# Side-chain changes in a minibinder against Lmo0378

The binding site on Lmo0378, a protein from Bacillota, mixes acidic side chains with nonpolar ones across a surface made largely of strands and loops. Covering nonpolar groups is generally rewarding, whereas taking water away from a carboxylate is costly unless a polar partner replaces it. A binder has to meet both demands within a small area.

Target sequence: MRKLDFSYNNANYNAEFLMKILTTLKDITKVEQFTIEIIDAVPNDQEQFKEEKGLFSKEVFDFNNLVKESHGIKIDFKEITNILKQCRTVWELSMLVVTSENELNDSGKVLCEVELIEGDLFAILYSEDFNIDLFLEKFSTDEITIEG

Starting sequence of the 74-residue minibinder: EDYRKLPREERQAIHDARREAKRGSRGPEGKFRRLEHELRQLLGDKGIDVAAVVAYLAQKPTIEEFQAFIDALQ

Here is the predicted structure of the unmutated complex.
């Protein structure tokens, strides 16, 4: 397993960037269902997410709790994108891209893992079967800083 | 290297260790961001109005004041 560490320059508003990462992973791997083991996100505080008399949008917090209580979930690209559209910040993430073609139910072949710490520190942990160079082609040095 | 074969619990432990190492390296701005995140989680879990978060942050608390405020809410 190899590792790419990088940082994103806008930790408090990283949800669109994370959607770009997920889109890129979907396009490279052709896997449209992801396994989320950890997520800790907070919703946007825009008016459209305050439907219940000034409360934060509950769907984001309910999703955090669902992942925690289920000890991880499998989720389609469209479904996770719908959650991410409601987020201001994804503070913490651990997510796997697992091929369903290969093998084991619970520990099948992991193509890559996305790790996120404190909104800005990303790591891609990837197998020899994952094309990291193709992934990097989608991102500019204005968005990310490769860590060493 | 068998990271891919590790059980979920062990991968979570590796993730947690990375988080703790990063916290130790953060300066004041990073500490403030963590406190803001904790406040948004805490008030969101309690069903408290997001306006309360915005109003508190508008007071521009110091890190020490902010930590004390978080501690008092728990």
């Amino acid at each position: 397993m190899r590792k790419l560490d990088f940082s994103y320059n806008n930790a408090n508003y990283n949800a669109e960037f994370l959607m770009k990462i997920l889109t890129t992973l979907k396009d490279i791997t052709k896997v449209e269902q992801f396994t989320i083991e950890i997520i800790d996100a907070v919703p946007n505080d825009q008016e459209q997410f305050k439907e219940e008399k000034g409360l934060f949008s509950k769907e984001v917090f309910d999703f955090n709790n669902l992942v925690k209580e289920s000890h991880g979930i499998k989720i389609d690209f469209k479904e996770i994108t719908n959650i991410l559209k409601q987020c201001r910040t994804v503070w913490e993430l651990s997510m796997l891209v697992v091929t369903s073609e290969n093998e084991l139910n619970d520990s099948g072949k992991v193509l890559c893992e996305v790790e996120l710490i404190e909104g800005d520190l990303f790591a891609i942990l990837y197998s020899e079967d994952f094309n990291i160079d193709l992934f990097l082609e989608k991102f500019s040095t204005d968005e990310i800083t490769i860590e060493g | 290297e068998d990271y891919r074969k590790l059980p979920r619990e062990e991968r979570q432990a590796i993730h947690d260790a990375r988080r703790e190492a990063k916290r130790g390296s953060r300066g004041p701005e990073g500490k403030f961001r963590r406190l803001e995140h904790e406040l948004r989680q805490l008030l969101g879990d309690k069903g408290i109005d997001v306006a309360a978060v915005v109003a508190y942050l508008a007071q521009k608390p110091t890190i020490e004041e902010f930590q004390a405020f978080i501690d008092a809410l728990q």

All structures and outcomes here are computed predictions, with no affinity measurements behind them. Each round makes one change to the parent, meaning the best design so far, and is judged against that parent.

## Helix 2 and the start of helix 1

Round 1 makes the change H37->F in binder helix 2, and the calculation strongly disfavors it. In the parent, the histidine hydrogen-bonds to target D40 and rests against both that residue and target W91. Phenylalanine keeps a flat ring but has no nitrogen to offer the carboxylate. The variant cannot be placed reliably on the target, so the importance of that bond is inferred from the parent alone.

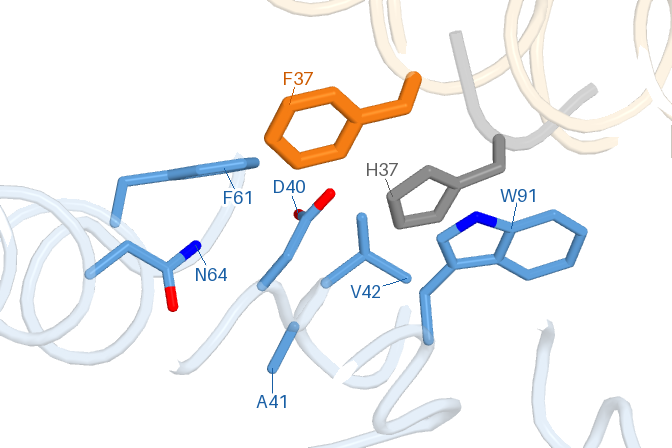
H37->F laid onto the parent's pose near target D40, V42 and W91, with the old side chain in gray, the new one in orange and target residues in blue. Here and below, any dashes link polar atoms that lie close in one sampled model; only those that persist from model to model count as bonds in the text.

In round 2, R33->Q, also in helix 2, is predicted to bind far worse. The arginine lies along target W91 and donates a hydrogen bond to the backbone of target E118. Glutamine is shorter and uncharged, and the modelled complex becomes too uncertain to show its contacts. In this parent, at least, the interface appears to depend on the arginine.

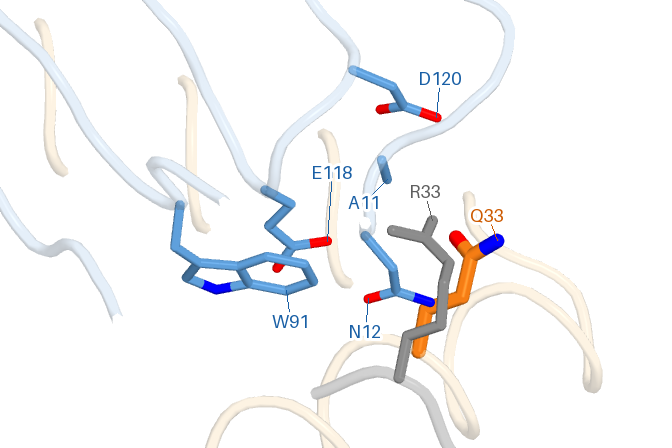
R33->Q with target N12, W91, E118 and D120.

Round 3 tests R8->F in helix 1 and leaves predicted binding about the same. The arginine lies against target E37 and H71 and hydrogen-bonds to the H71 backbone. Phenylalanine gives up the bond but covers the same residues, while binder Q41 gains contact with target V42. A bulky side chain may therefore be enough here, even without a charge. The parent keeps R8.

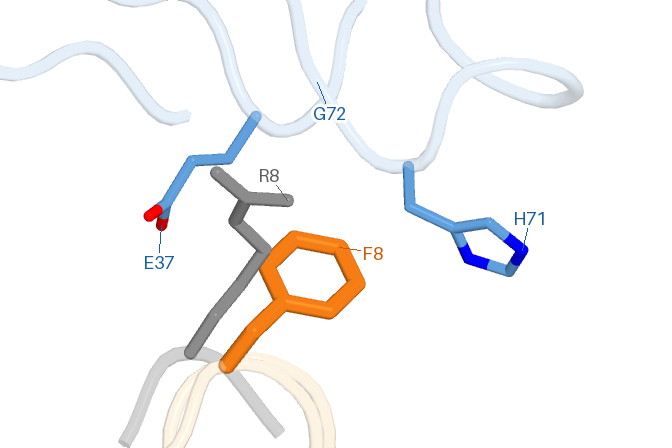
R8->F beside target E37, H71 and G72.

Q41->I, the helix 2 change of round 4, is computed to be highly unfavorable. The glutamine amide hydrogen-bonds to target D40, the same residue that binder H37 engages. Isoleucine has no side-chain donor and would plausibly leave the carboxylate less well satisfied, although the variant yields no dependable pose in which to check this. The starting design remains the parent.

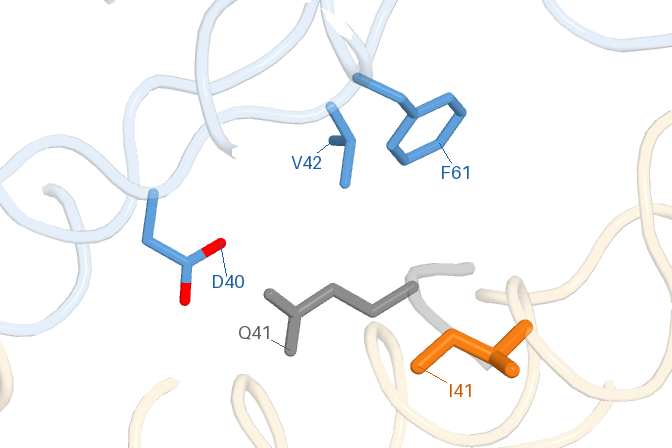
Q41->I laid onto the parent's pose, with target D40, V42 and F61.

## Helix 1 and the N-terminal loop

Round 5 introduces K22->Y in helix 1, and the variant is predicted to bind better. The lysine contacts target I117 and L121. Tyrosine keeps these contacts, extends to target E118 and forms a hydrogen bond with target D120. A broad ring with a polar tip seems well matched to a patch where aliphatic residues border an acidic loop. Elsewhere, binder R34 gains packing and a salt bridge with target E118, while binder R26 loses its packing there and binder V50 loses a backbone hydrogen bond to target G54. Y22 is carried forward.

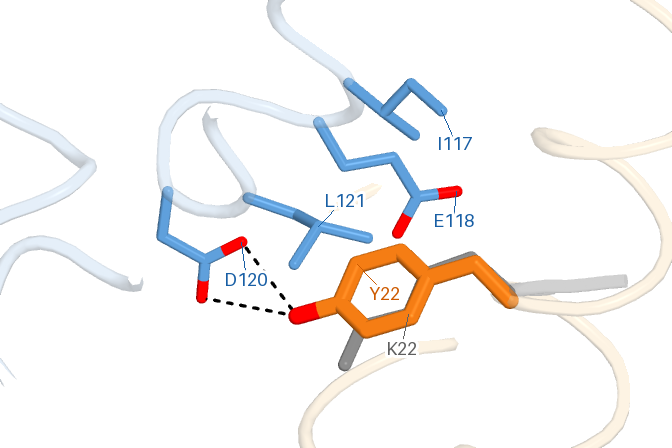
K22->Y among target I117, E118, D120 and L121.

In round 6, R4->L in the N-terminal loop is favored by the calculation. The arginine touches target M1 and V110, whereas leucine settles among target V110, C112, L125, Y126 and S127. This patch is largely nonpolar, which probably suits a branched hydrocarbon better than a charged group that needs hydration. Binder R11 also gains contact with target L96 and a salt bridge to target E113, so part of the benefit may arise there. The parent now carries L4 and Y22.

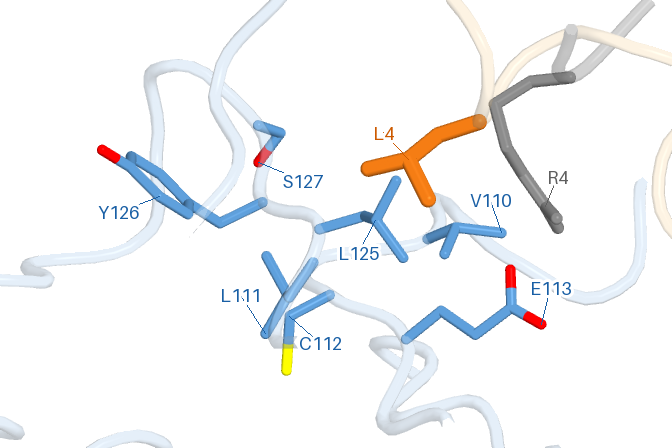
R4->L with target V110, C112, L125, Y126 and S127.

Round 7 makes R8->N in helix 1, which is predicted to bind much worse. In this parent, the arginine lies against target E37 and H71 and hydrogen-bonds to the backbone of each. Asparagine only grazes them. Since phenylalanine is tolerated in round 3 without such bonds, the likelier problem is that asparagine is too small to cover this surface. R8 is retained.

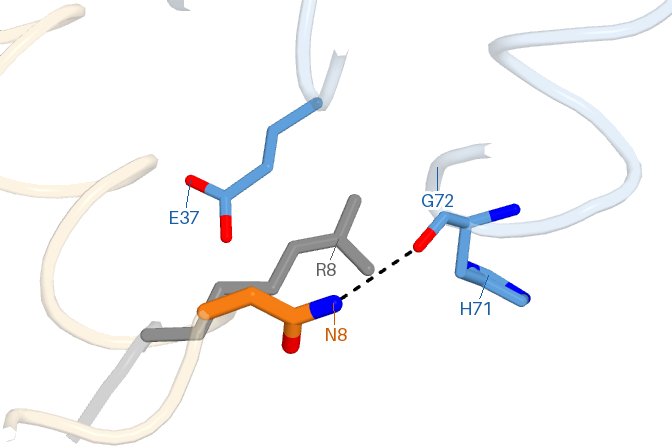
R8->N near target E37, H71 and G72.

## Positions facing target D40, D120 and R88

Round 8 applies H37->F to the updated parent, and the change is again strongly disfavored by the calculation. This time the model shows the phenyl ring against target D40, A41, V42 and W91, with the hydrogen bond to D40 gone. Helix 1 contacts also shift, as binder R23 gains packing with target E118 and binder H15 loses it with target E92. Wider contact at position 37 apparently cannot make up for the loss of a polar partner for the aspartate.

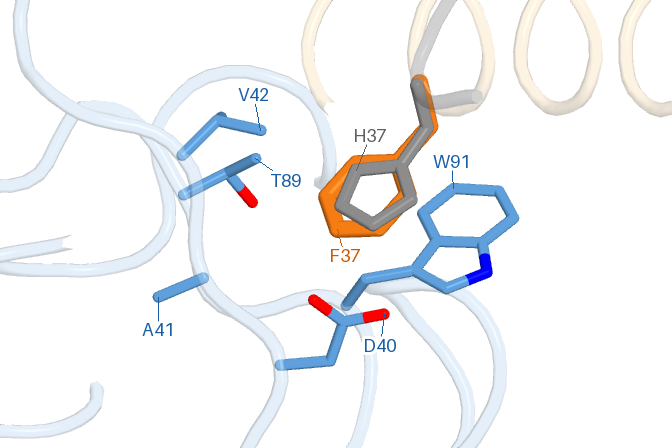
H37->F with target D40, A41, V42 and W91.

Y22->H, made in helix 1 in round 9, is computed to be very unfavorable. Histidine still touches target I117, E118 and L121 but makes no hydrogen bond to target D120 in this model. Among other shifts, binder R33 trades a hydrogen bond with target N12 for a salt bridge with D120. The smaller, more polar ring may cover the aliphatic patch less effectively than tyrosine, which stays in the parent.

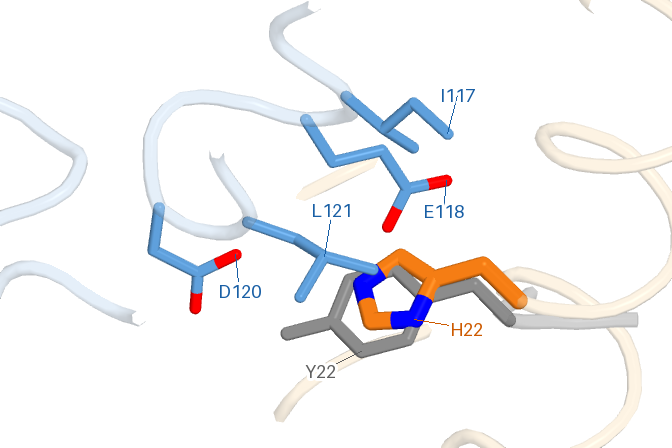
Y22->H beside target I117, E118, D120 and L121.

Round 10 places E36->Y in helix 2, and predicted binding is far worse. The glutamate forms a salt bridge with target R88, a basic residue on this mostly acidic surface. Tyrosine can in principle stack with arginine, but no trustworthy arrangement of the complex emerges. Lost charge and added bulk are both possible causes.

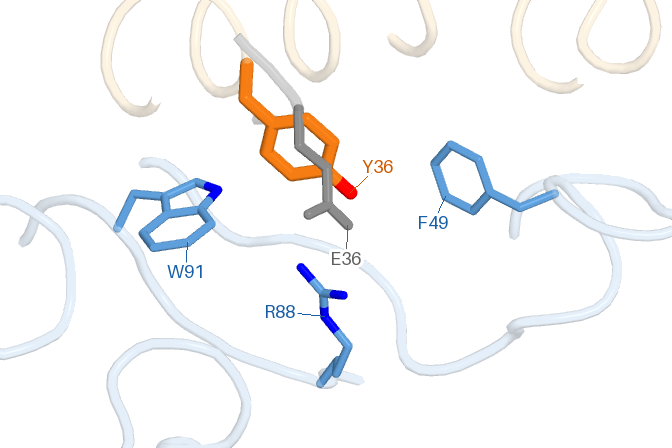
E36->Y with target F49, R88 and W91.

In round 11, the same position receives E36->L, which the calculation disfavors. Leucine gives up the salt bridge to target R88 and finds no lasting contact in its place, and binder H37 loses its packing against target D40. Leucine is generally comfortable in a helix, so this result and the tyrosine result together suggest that the charge pair is what matters. The parent keeps E36.

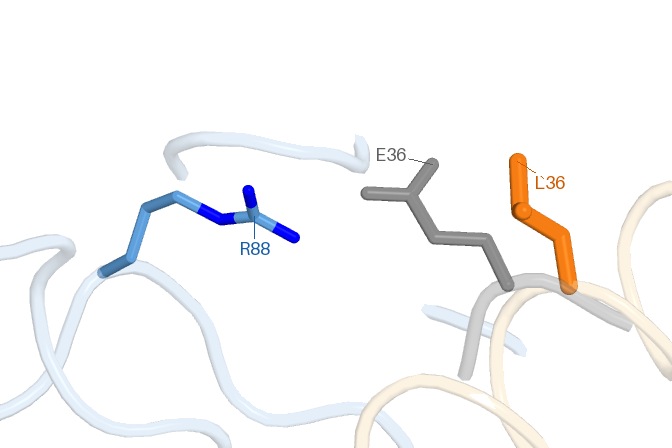
E36->L and target R88.

## The binder's loops

Round 12 makes L4->K in the N-terminal loop, and the variant is predicted to bind worse. Leucine's contacts with target V110, C112, L125, Y126 and S127 disappear, and lysine has no persistent partner. The salt bridges from binder R11 to target E113 and from binder R18 to target E115 are also lost, although binder H15 gains a hydrogen bond to E115. With both lysine and arginine faring worse than leucine, this patch appears to prefer a nonpolar side chain to a flexible cation.

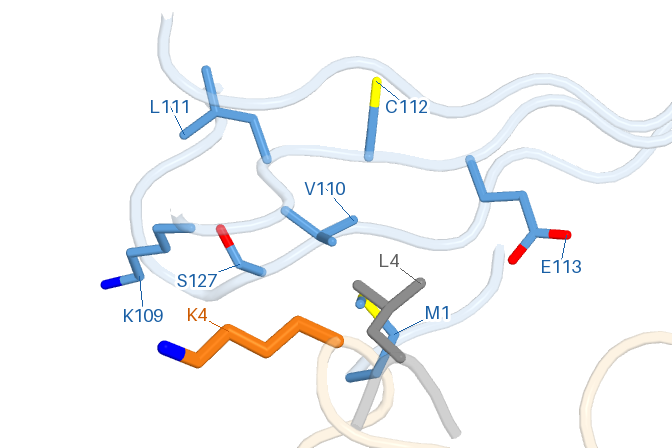
L4->K near target M1, V110, C112 and S127.

In round 13, D49->T in the loop before helix 3 is computed to be favorable. The aspartate only brushes target K50, whereas threonine sits against target G54. A small neutral side chain may approach this target loop more easily because it is less costly to dehydrate than a carboxylate. Distant contacts move too: binder Y22 and R23 gain packing with target D120 and E118, respectively, and binder D16 no longer lies near the like-charged target E92, while binder Y3 and H15 lose some packing. The gain therefore need not be wholly local. T49 joins L4 and Y22 in the parent.

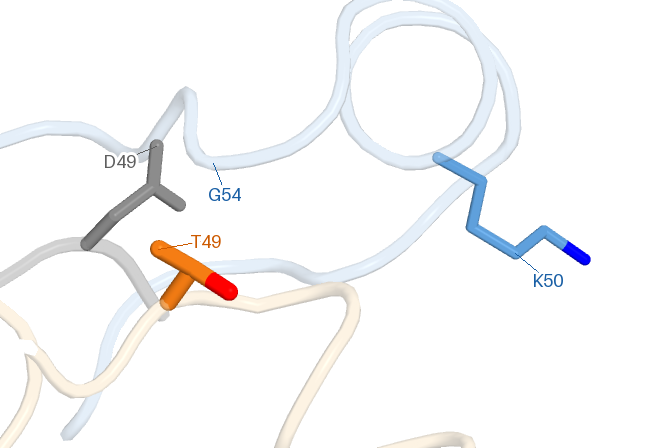
D49->T with target K50 and G54.

## The contact faces of helices 1 and 2

Round 14 tests R33->Q on this parent, and predicted binding is essentially unchanged. Glutamine keeps the contact with target W91 but loses the arginine's hydrogen bonds to target N12 and the E118 backbone. Binder R26 now bonds to that backbone, which may compensate. The contrast with round 2 shows that the computed cost of a change can depend on the rest of the binder. With no advantage to glutamine, R33 stays.

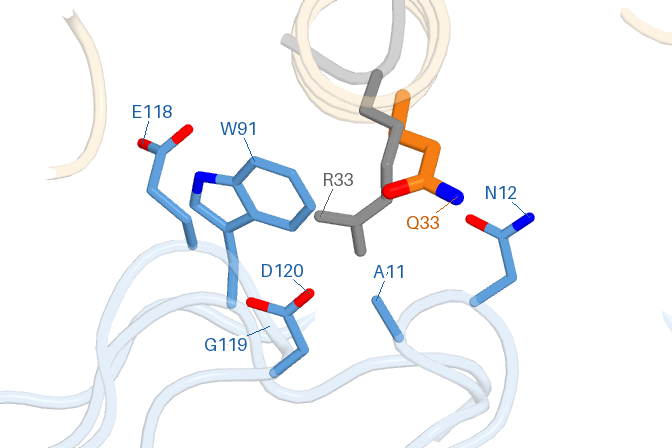
R33->Q among target N12, W91, E118, G119 and D120.

Q12->V, in helix 1, is disfavored by the calculation in round 15. Glutamine and valine both touch target I38. Elsewhere, binder Y3 gains a hydrogen bond to target E113, binder H15 shifts from target I117 to I38, and binder R23 loses packing with target E118. These contacts do not clearly explain the result, though valine's low helix propensity could contribute. The change is not kept.

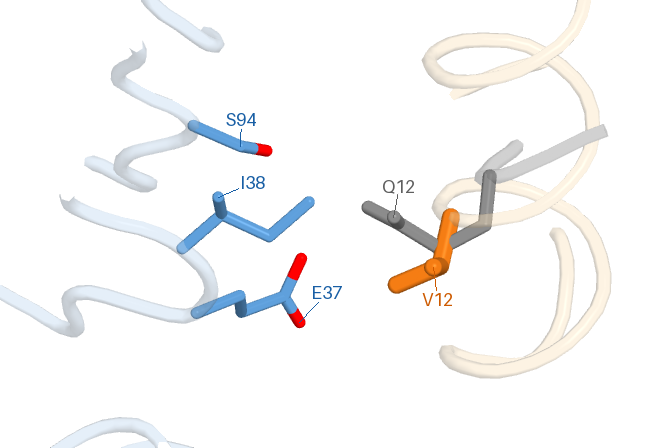
Q12->V beside target E37, I38 and S94.

Round 16 makes R33->S in helix 2, and the variant is predicted to bind far worse. The parent's arginine spans target N12, W91 and E118, while the serine variant has no well-defined position on the target. Because the same parent tolerates glutamine, charge alone is an unlikely explanation. Serine may simply be too short to lie against the tryptophan ring, as both longer side chains can.

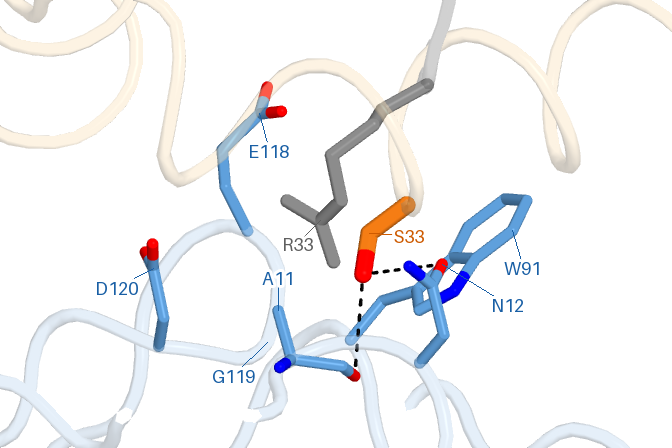
R33->S with target N12, W91, E118 and D120.

In round 17, Y22->H is applied to the parent carrying T49 and is computed to be strongly unfavorable. Here histidine keeps the hydrogen bond to target D120 as well as contact with target I117, E118 and L121. It loses tyrosine's packing against D120, and binder R23 loses its packing against E118. Histidine thus fares badly with or without the hydrogen bond, which points to the size and character of the tyrosine ring.

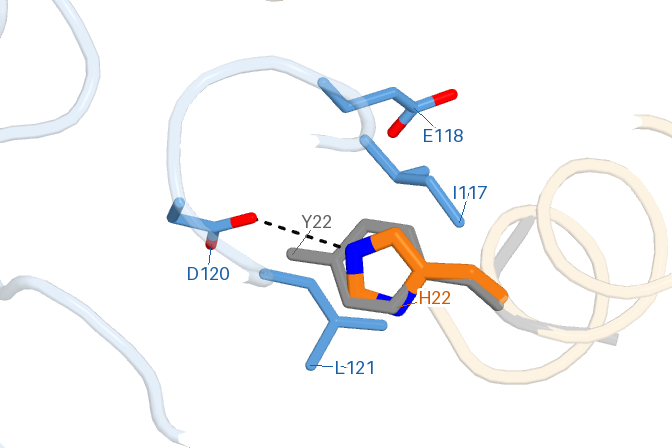
Y22->H with target I117, E118, D120 and L121.

Round 18 introduces R40->G in helix 2, a change the calculation heavily disfavors. The arginine forms a salt bridge with target D45 and lies against target V42 and R88, despite sharing the latter's charge. Glycine makes only glancing contact with target V42 and F61, and the neighboring salt bridge from binder E36 to target R88 disappears. The lost interactions probably account for much of the penalty, and glycine may also loosen the helix. R40 is retained.

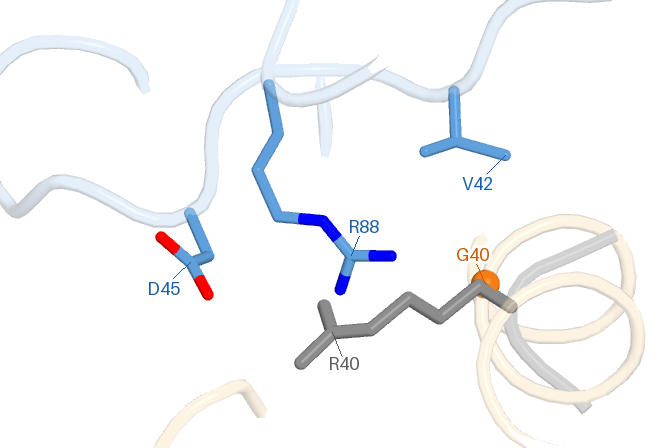
R40->G near target V42, D45 and R88.

## The interface as a whole

The best design carries K22->Y, R4->L and D49->T. It has a confidently modelled interface and is predicted to bind far better than the starting design.

Final sequence: EDYLKLPREERQAIHDARREAYRGSRGPEGKFRRLEHELRQLLGDKGITVAAVVAYLAQKPTIEEFQAFIDALQ

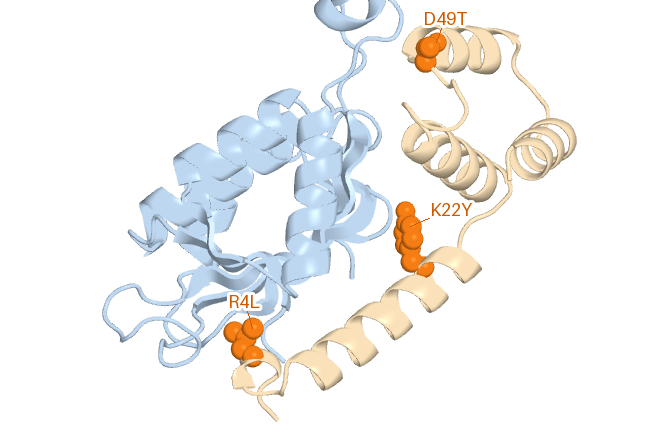
The final complex, with the target in pale blue, the binder in pale orange and the side chains that differ from the start as orange spheres.

The predictions favor a binder that covers the target's nonpolar patches and supplies polar partners to the carboxylates around them. Leucine is preferred at binder position 4, against target V110, C112 and L125, and tyrosine at position 22, across target I117 and L121 and within reach of D120. Neutral threonine is favored over aspartate at position 49. In helix 1, position 8 appears to need a large side chain, either arginine or phenylalanine, and position 12 does better with glutamine than with valine.

Along helix 2, the predictions favor matched polar groups: binder H37 and Q41 for target D40, binder E36 for target R88, and binder R40 for target D45. Position 33 appears to need enough length to reach target W91, with arginine more dependable than glutamine. The changes computed to cost binding, and so best avoided, are those that put a cation at position 4, shrink the ring at position 22, place short side chains at positions 8, 33 or 40, or exchange the polar partners of target D40 and R88 for hydrophobic bulk.